The target here is a DsrE family protein from Candidatus Acidulodesulfobacterales, and the site poses a mixed chemical problem. Its middle is greasy: V18, W49, I52, F60, F62, L63 and L66 offer nonpolar and aromatic surface. Around this lie charges, with K15 and R22 positive and D51, D59 and D61 negative. A binder must cover the greasy part while giving the charges and exposed polar groups suitable partners.

Target sequence: MAKVAVIVLEGTELKESVAKMRHAKIYSKEIKAEGNEIILIFDGNGTKWLDIISNDTSDFDFLNKLFREIQSMGIIYRACDFCSTRKEVKDSLVKKNIELVSEYDGHPNVGRLINEGYQVIVI

The binder is a 69-residue minibinder, and its second helix supplies most of the interface.

Starting binder sequence: SSVLKELIEFYKKYLAESEAMLAKYSSDAEIREELEDEIIWVELQIRQLEKELEEEDEEEEERRRMRRS

Predicted starting complex, target first:
């Protein structure tokens, strides 16, 4: 059983960015399905992705599906506190009760993850 | 603005057509993945345009209130 952290840095600005977010979801689901521990961390521009997909609007079924799949698999997800502030999504994420990570100068601590035996994938 | 409304209507039509195509080819994994990415991206475009239209309407309403004061 491995421990894996998937970090989403990619934003929402390009059509190619959609494919990267879909792969972040796919990798997280595959890692968990193989019996591994997984944490999905939205950092940098990736904090915008978490804000967008966690909105509950019926008009955007496929955006909502990305988040529903993450939730239904029981995948743990977090957002960088510092970057959520800088990308102006922090208040929205907090209102949704999404846990923010502030470990190393306001960011997730990737060094701690490595020391705890996490394999790290960055998208 | 009529430009924003026209763009929103264009993308909504495109979205409906893409969703119909997905339903038609849903058993082909490669086609499905490509169409799902397209649909997600079109949804992002619509969301952004609707936000811009809402902001325009709020600005115009504020201007109307200022003219009447």

In this first baseline, the binder's I40 and L44 cover nonpolar target residues, D37 and E33 pair with R22, E38 pairs with K15, and E43 hydrogen-bonds to the target backbone at D61, F62 and L63. Everything below, structures and binding effects alike, comes from computation; none of it has been measured in a laboratory.

Each mutant is built on the baseline, which changes only when a mutant is predicted to improve on it.

## Mutant 1: I40->V and E43->N

With I40->V and E43->N in place, the target is predicted to be engaged worse than by the baseline, which stays as it is. I40 touches V18, F62, L63 and L66; V40 loses L66. E43 touches F60, F62 and L63 and bonds to the backbone; N43 keeps only F60. Both side chains are shorter, which probably costs reach, but the pair cannot tell us which mutation matters more.

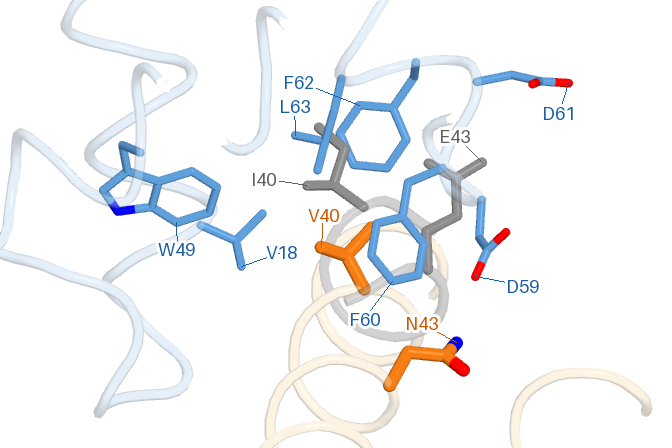
I40->V and E43->N close up, old side chains gray, new ones orange, and target residues including V18, F60, F62 and L63 blue. Only one of the repeated predictions is pictured each time, with dashes for its possible hydrogen bonds; a bond that most other predictions lack is treated as absent in the text.

## Mutant 2: D37->E

Put simply, D37->E is predicted to make this binder stick to the target far less tightly, so D37 stays. D37 touches V18 and forms a salt bridge with R22. E37 keeps the negative charge but is longer, and the model finds no reliable placement for it. Perhaps the extra length fits poorly here; the contacts cannot confirm that.

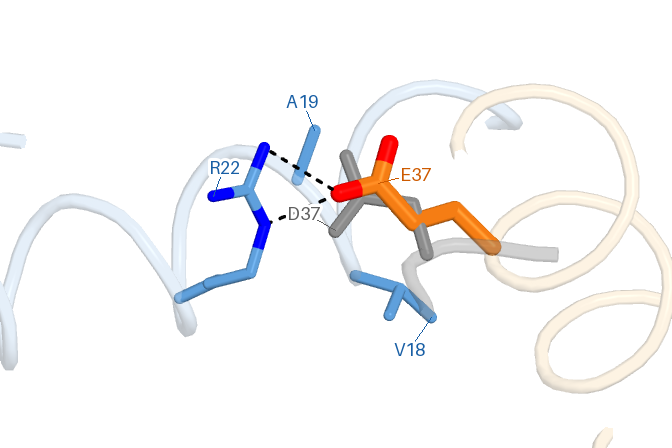
D37->E close up, with the target's V18, A19 and R22.

## Mutant 3: E43->R

E43->R, when placed in the baseline, is predicted to shift binding unfavorably, and the baseline is kept. R43 touches only F60, losing F62, L63 and all of E43's backbone hydrogen bonds. The binder's L22, E36 and I39 also leave F62. New hydrogen bonds from Y14 to K15, and from W41 to the backbone of T12 and L14, apparently do not compensate.

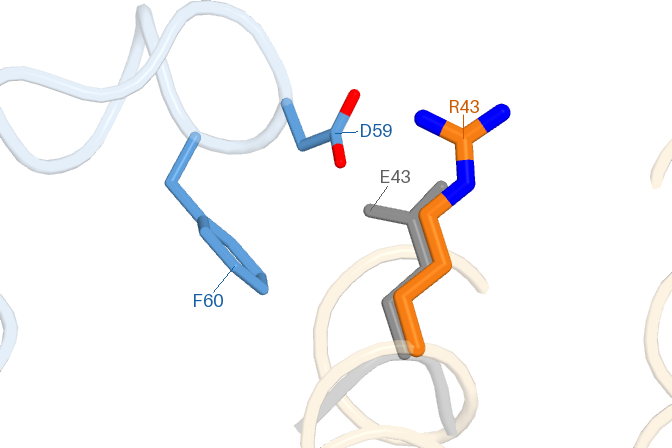
E43->R close up, with the old binder laid onto the new pose and the target's D59 and F60 shown.

## Mutant 4: I40->Y

The model says I40->Y greatly weakens the interface with the target, so I40 remains. I40 sits among V18, F62, L63 and L66. Y40 is bulkier and carries a polar hydroxyl, and its position is not predicted with confidence. A plausible inference is that this nonpolar spot has no good place for it.

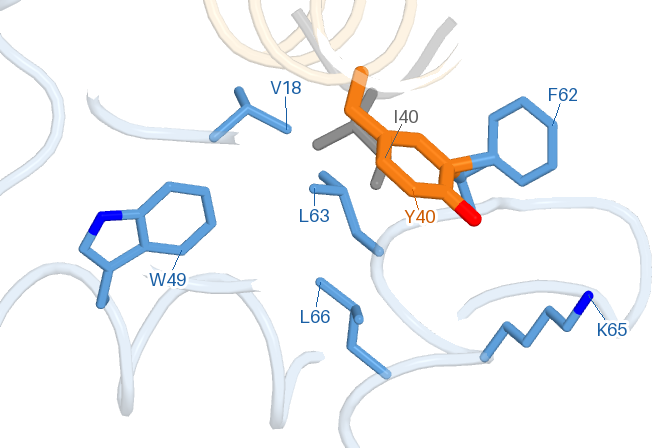
I40->Y close up, with target residues V18, W49, F62, L63, K65 and L66.

## Mutant 5: R47->Y

R47->Y, within the binding region of the binder, is predicted to favor binding to the target, and Y47 joins the baseline. R47 lies against I52 and F60. Y47 keeps both neighbors and adds a hydrogen bond to N55. An uncharged side chain probably suits the greasy pair better than a charged one; whether the new hydrogen bond matters is left open.

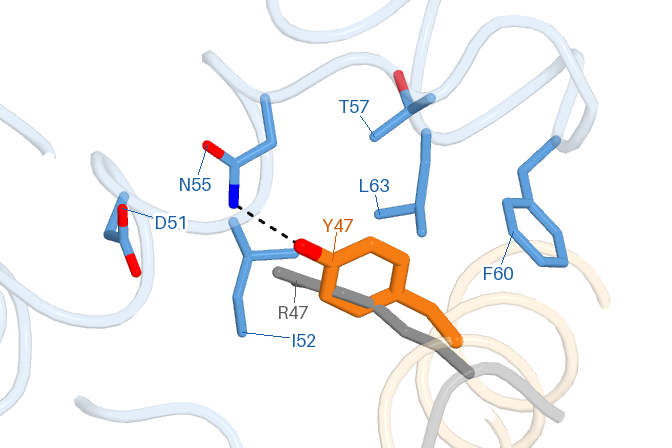
R47->Y close up, with target residues D51, I52, N55, T57, F60 and L63.

## Mutant 6: E43->L

With E43->L in place, the target is predicted to be engaged worse than by the baseline, which does not change. L43 still touches F60 and L63, but it loses F62 and every backbone hydrogen bond E43 makes. Y47 also loses N55, while E33 gains a salt bridge with R22. The likely lesson is that a nonpolar side chain cannot replace the polar bonding at this position.

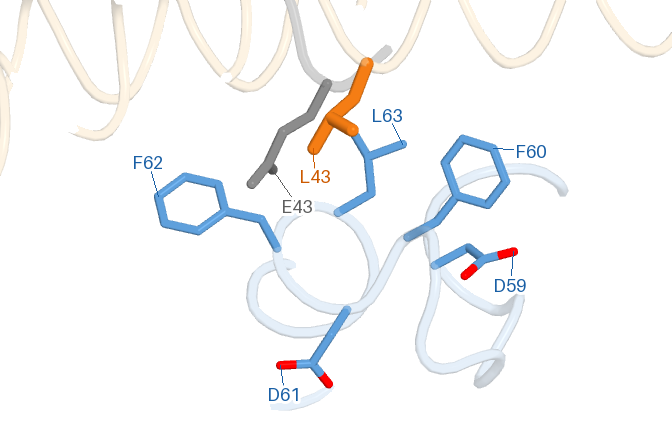
E43->L close up, with target residues D59, F60, D61, F62 and L63.

## Mutant 7: E43->R

This repeats an earlier mutation, now with Y47 present. Put simply, E43->R is predicted to make this binder stick to the target far less tightly, and E43 is retained. The whole pose shifts, leaving R43 with only a faint contact to F60. The backbone hydrogen bonds vanish, and L22, E36 and I39 again leave F62. R43 gains no bond to the nearby acid D61, so opposite charge alone does not rescue it.

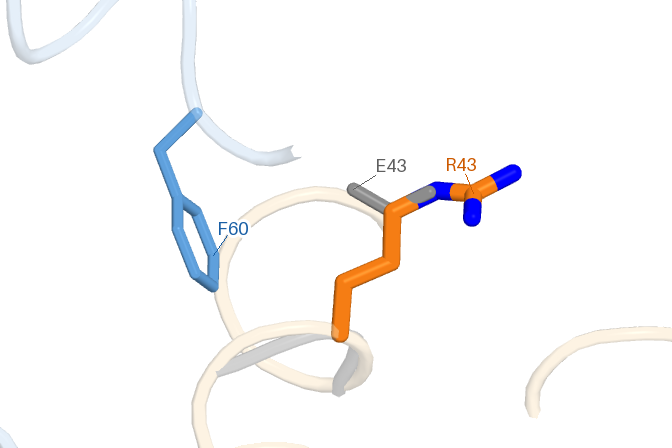
E43->R in the Y47 background, with the old binder laid onto the new pose and the target's F60 shown.

## Mutant 8: E43->D

E43->D, when placed in the baseline, is predicted to leave binding to the target about where it was, and the baseline stands. D43 is shorter and gives up F62 and the backbone bond at D61. It keeps F60, L63 and hydrogen bonds to the backbone of F62 and L63. Those surviving bonds may be why so little changes.

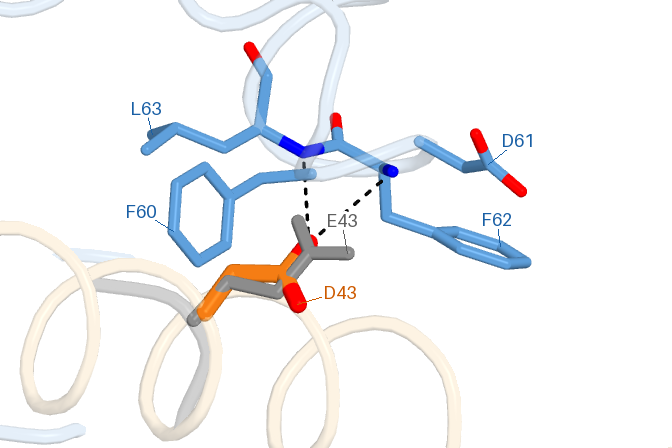
E43->D close up, with target residues F60, D61, F62 and L63.

## Mutant 9: E43->K

The model says E43->K greatly weakens the interface with the target, so this mutation is dropped. K43 touches F60 alone. It loses the backbone hydrogen bonds, and L22, E36 and I39 lose F62. E33 now pairs with R22 and Y14 reaches K15, but these gains do not offset the predicted loss. As with R43, the positive charge finds no partner in D61.

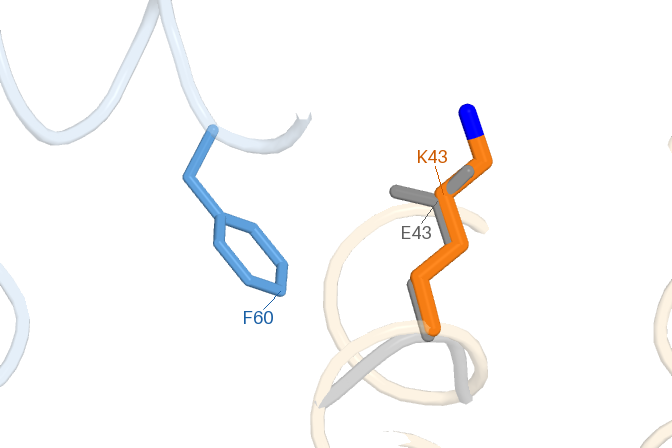
E43->K close up, with the old binder laid onto the new pose and the target's F60 shown.

## Mutant 10: K51->Y

K51->Y, toward the end of the interface helix, is predicted to have a roughly neutral influence on binding to the target, and K51 stays. Neither K51 nor Y51 holds a lasting contact with the target, which fits the small effect. Elsewhere, E33 gains R22 and I40 gains L66, while D37 loses V18.

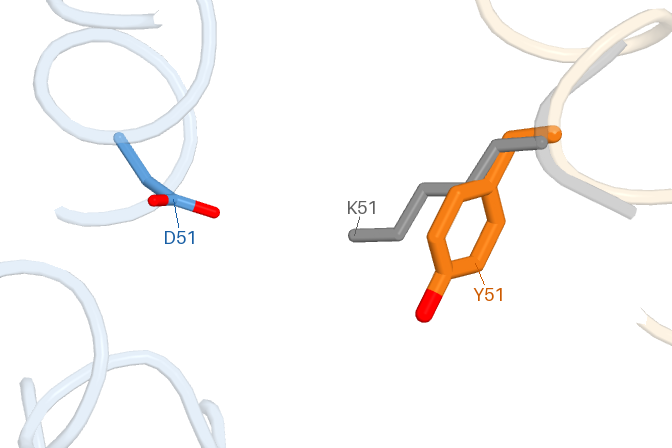
K51->Y close up, with the target's D51.

## Mutant 11: L44->Q and Q48->V

With L44->Q and Q48->V in place, the target is predicted to be engaged far worse than by the baseline, so neither is carried forward. L44 covers T12, W49 and I52. Q44 loses W49 but gains L63 and a hydrogen bond to the backbone of T12. Q48 has only slight contact, and V48 has none that lasts. Placing a polar side chain on greasy surface may be costly, though the pairing prevents a firm assignment.

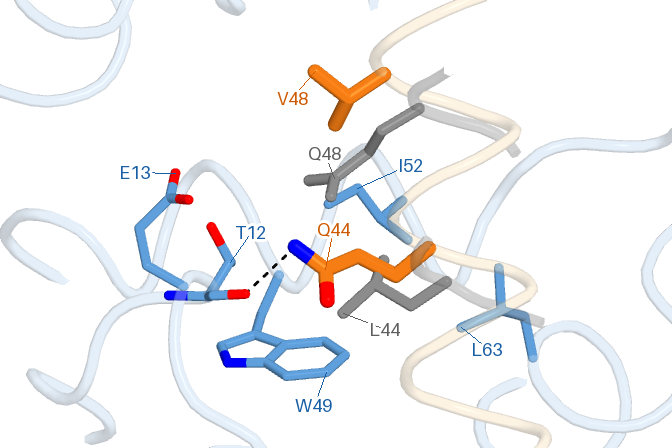
L44->Q and Q48->V close up, with target residues T12, E13, W49, I52 and L63.

## Mutant 12: Y47->L

Put simply, Y47->L is predicted to make this binder stick to the target about as before, and Y47 is kept. L47 still covers I52 and F60 but has no hydrogen bond to N55. That bond therefore seems dispensable, with the shared nonpolar contact the likelier source of Y47's value.

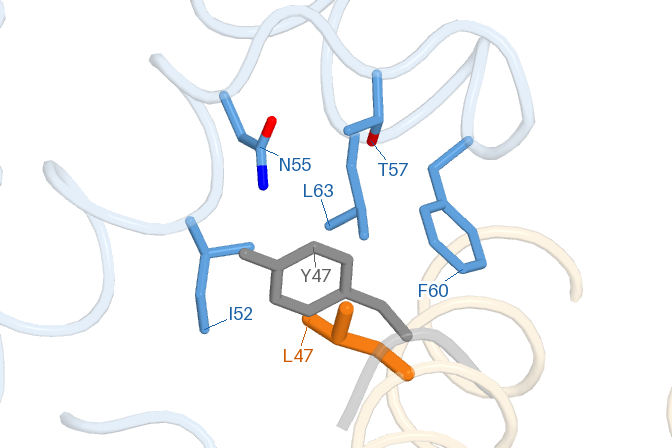
Y47->L close up, with target residues I52, N55, T57, F60 and L63.

## Mutant 13: I40->W

I40->W, when placed in the baseline, is predicted to shift binding unfavorably, and I40 stays. In this baseline I40 touches V18 and F62. W40 keeps both and adds R22, L66 and a hydrogen bond to the backbone of F62. The contact list grows while predicted binding worsens, so the contacts do not explain the result.

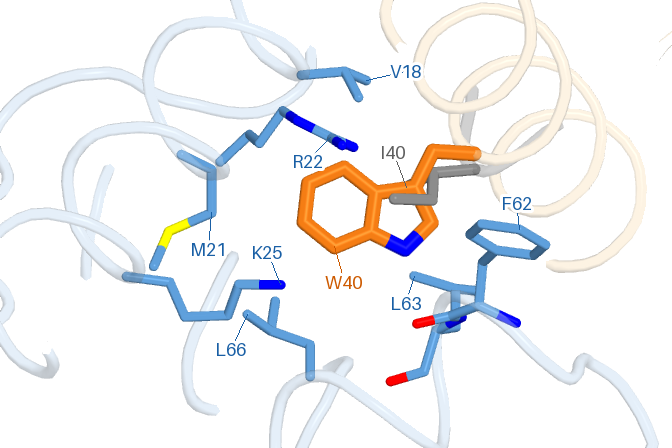
I40->W close up, with target residues V18, M21, R22, K25, F62, L63 and L66.

## Mutant 14: E43->Q

The model says E43->Q strengthens the interface with the target, and Q43 enters the baseline. Q43 keeps F60, F62, L63 and the hydrogen bonds to the backbone of F62 and L63. It now also bonds to D61 itself. Q is close to E in size but neutral, so a likely benefit is removing a negative charge beside the acidic D61.

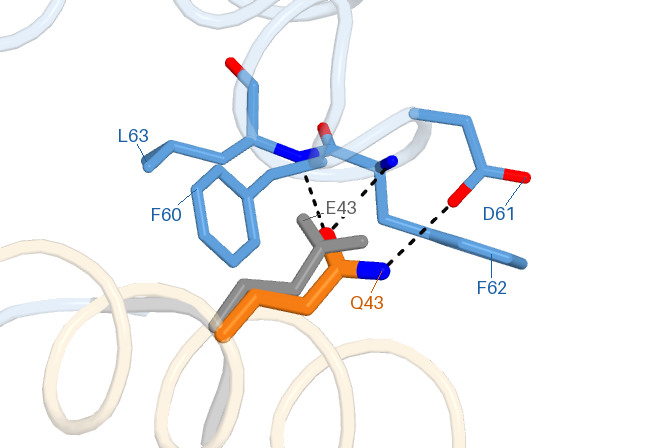
E43->Q close up, with target residues F60, D61, F62 and L63.

## Mutant 15: E33->D

E33->D, at the edge of the binding region, is predicted to have a roughly neutral influence on binding to the target, so E33 remains. E33 has no lasting target contact in this baseline, and D33 only grazes R22. With so little contact before or after, a small effect is unsurprising.

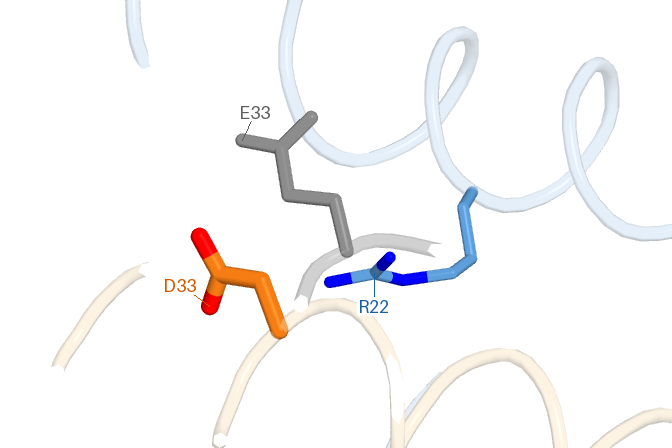
E33->D close up, with the target's R22.

## Mutant 16: W41->F

With W41->F in place, the target is predicted to be engaged about as well as by the baseline, which keeps W41. W41 touches E13, L14, K15 and V18. F41 drops E13 but holds the other three, so a smaller aromatic ring seems sufficient.

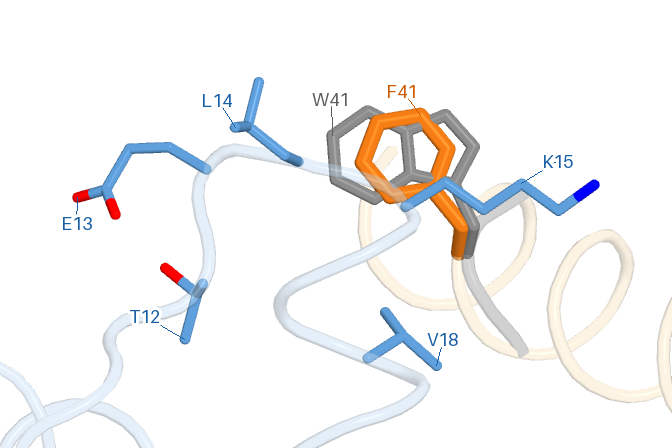
W41->F close up, with target residues T12, E13, L14, K15 and V18.

## Mutant 17: W41->Y

Put simply, W41->Y is predicted to make this binder stick to the target about as before, and W41 is again kept. Y41 has the same contacts as F41: L14, K15 and V18, without E13. The added hydroxyl makes no listed bond, and predicted binding barely responds.

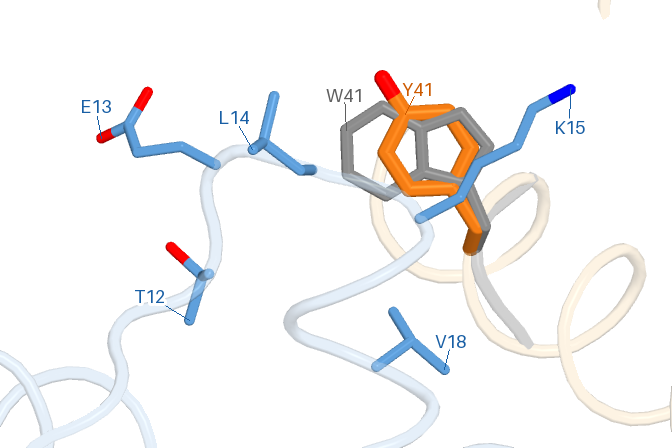
W41->Y close up, with target residues T12, E13, L14, K15 and V18.

## Mutant 18: E36->R and L44->M

E36->R and L44->M, when placed together in the baseline, are predicted to shift binding very unfavorably, and both are dropped. R36 stays on F62, as E36 does. M44 keeps T12, W49 and I52 and adds L63. W41 loses L14, but Y47 gains D51 and N55. These contacts do not account for so large a drop, nor do they show which mutation drives it.

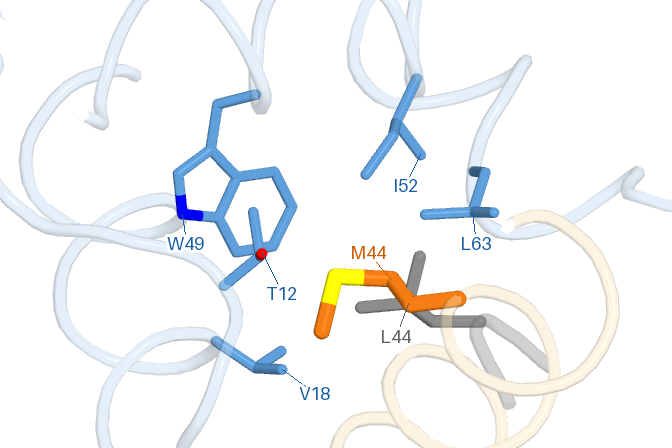
L44->M close up, with target residues T12, V18, W49, I52 and L63.

## Mutant 19: E19->K and E36->V

The model says E19->K and E36->V together strengthen the interface with the target, and both join the baseline. E19 places a negative charge near D61; K19 instead forms a salt bridge with D61 and touches F62. V36 stays on F62, as E36 does. Replacing repulsion with attraction at D61 is a plausible contribution, but the mutations are not tested separately.

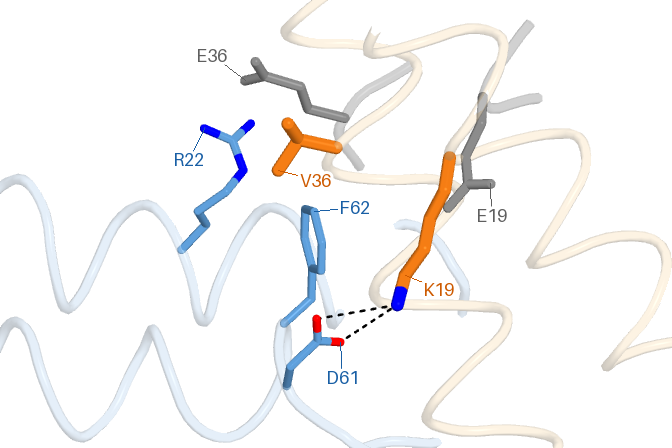
E19->K and E36->V close up, with target residues R22, D61 and F62.

## The best design

The overall best is this last baseline, carrying E19->K, E36->V, E43->Q and R47->Y. It is predicted to bind far better than the starting binder, with a confidently modelled interface.

Final binder sequence: SSVLKELIEFYKKYLAESKAMLAKYSSDAEIREELVDEIIWVQLQIYQLEKELEEEDEEEEERRRMRRS

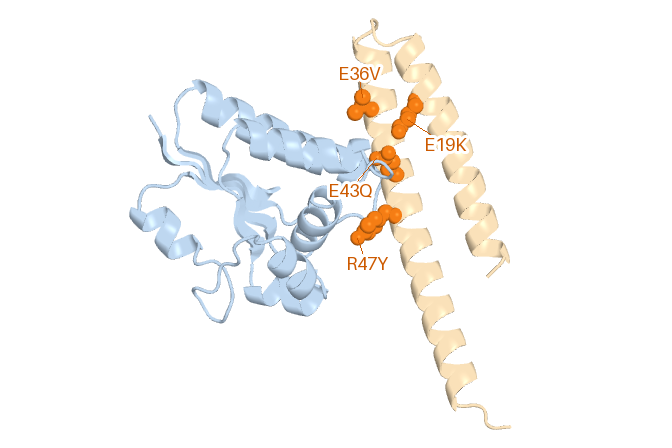
The whole final complex, target pale blue and binder pale orange, with side chains that differ from the start as orange spheres.

## What this target wants from a binder

The predictions favor a helix that covers the greasy surface and answers the charges around it. At binder position 40, I is preferred over Y and W, so added aromatic bulk is best avoided; V is also disfavored, but only alongside E43->N. Position 44 is best left as L: both replacements, Q and M, accompany large predicted losses, though each comes with a second mutation. Position 47 favors an uncharged side chain against I52 and F60, with Y and L about equal. Position 41 accepts W, F or Y.

Position 43 teaches most. E, D and Q all keep hydrogen bonds to the backbone of F62 and L63, and neutral Q is predicted best. N, R, K and L lose those bonds and do worse, with N tested only in a pair. The side chain here should be polar and able to hold that backbone; a positive charge is not a substitute.

Charge placement needs care. D37 pairs with R22, and even the similar E is strongly disfavored. E38 pairs with K15 throughout but is never varied, so its importance is untested. Near D61, K19 looks promising and V36 is compatible with it, but their shares of the gain are unknown. Positions 33 and 51 have little lasting contact, and the mutations tried there change little.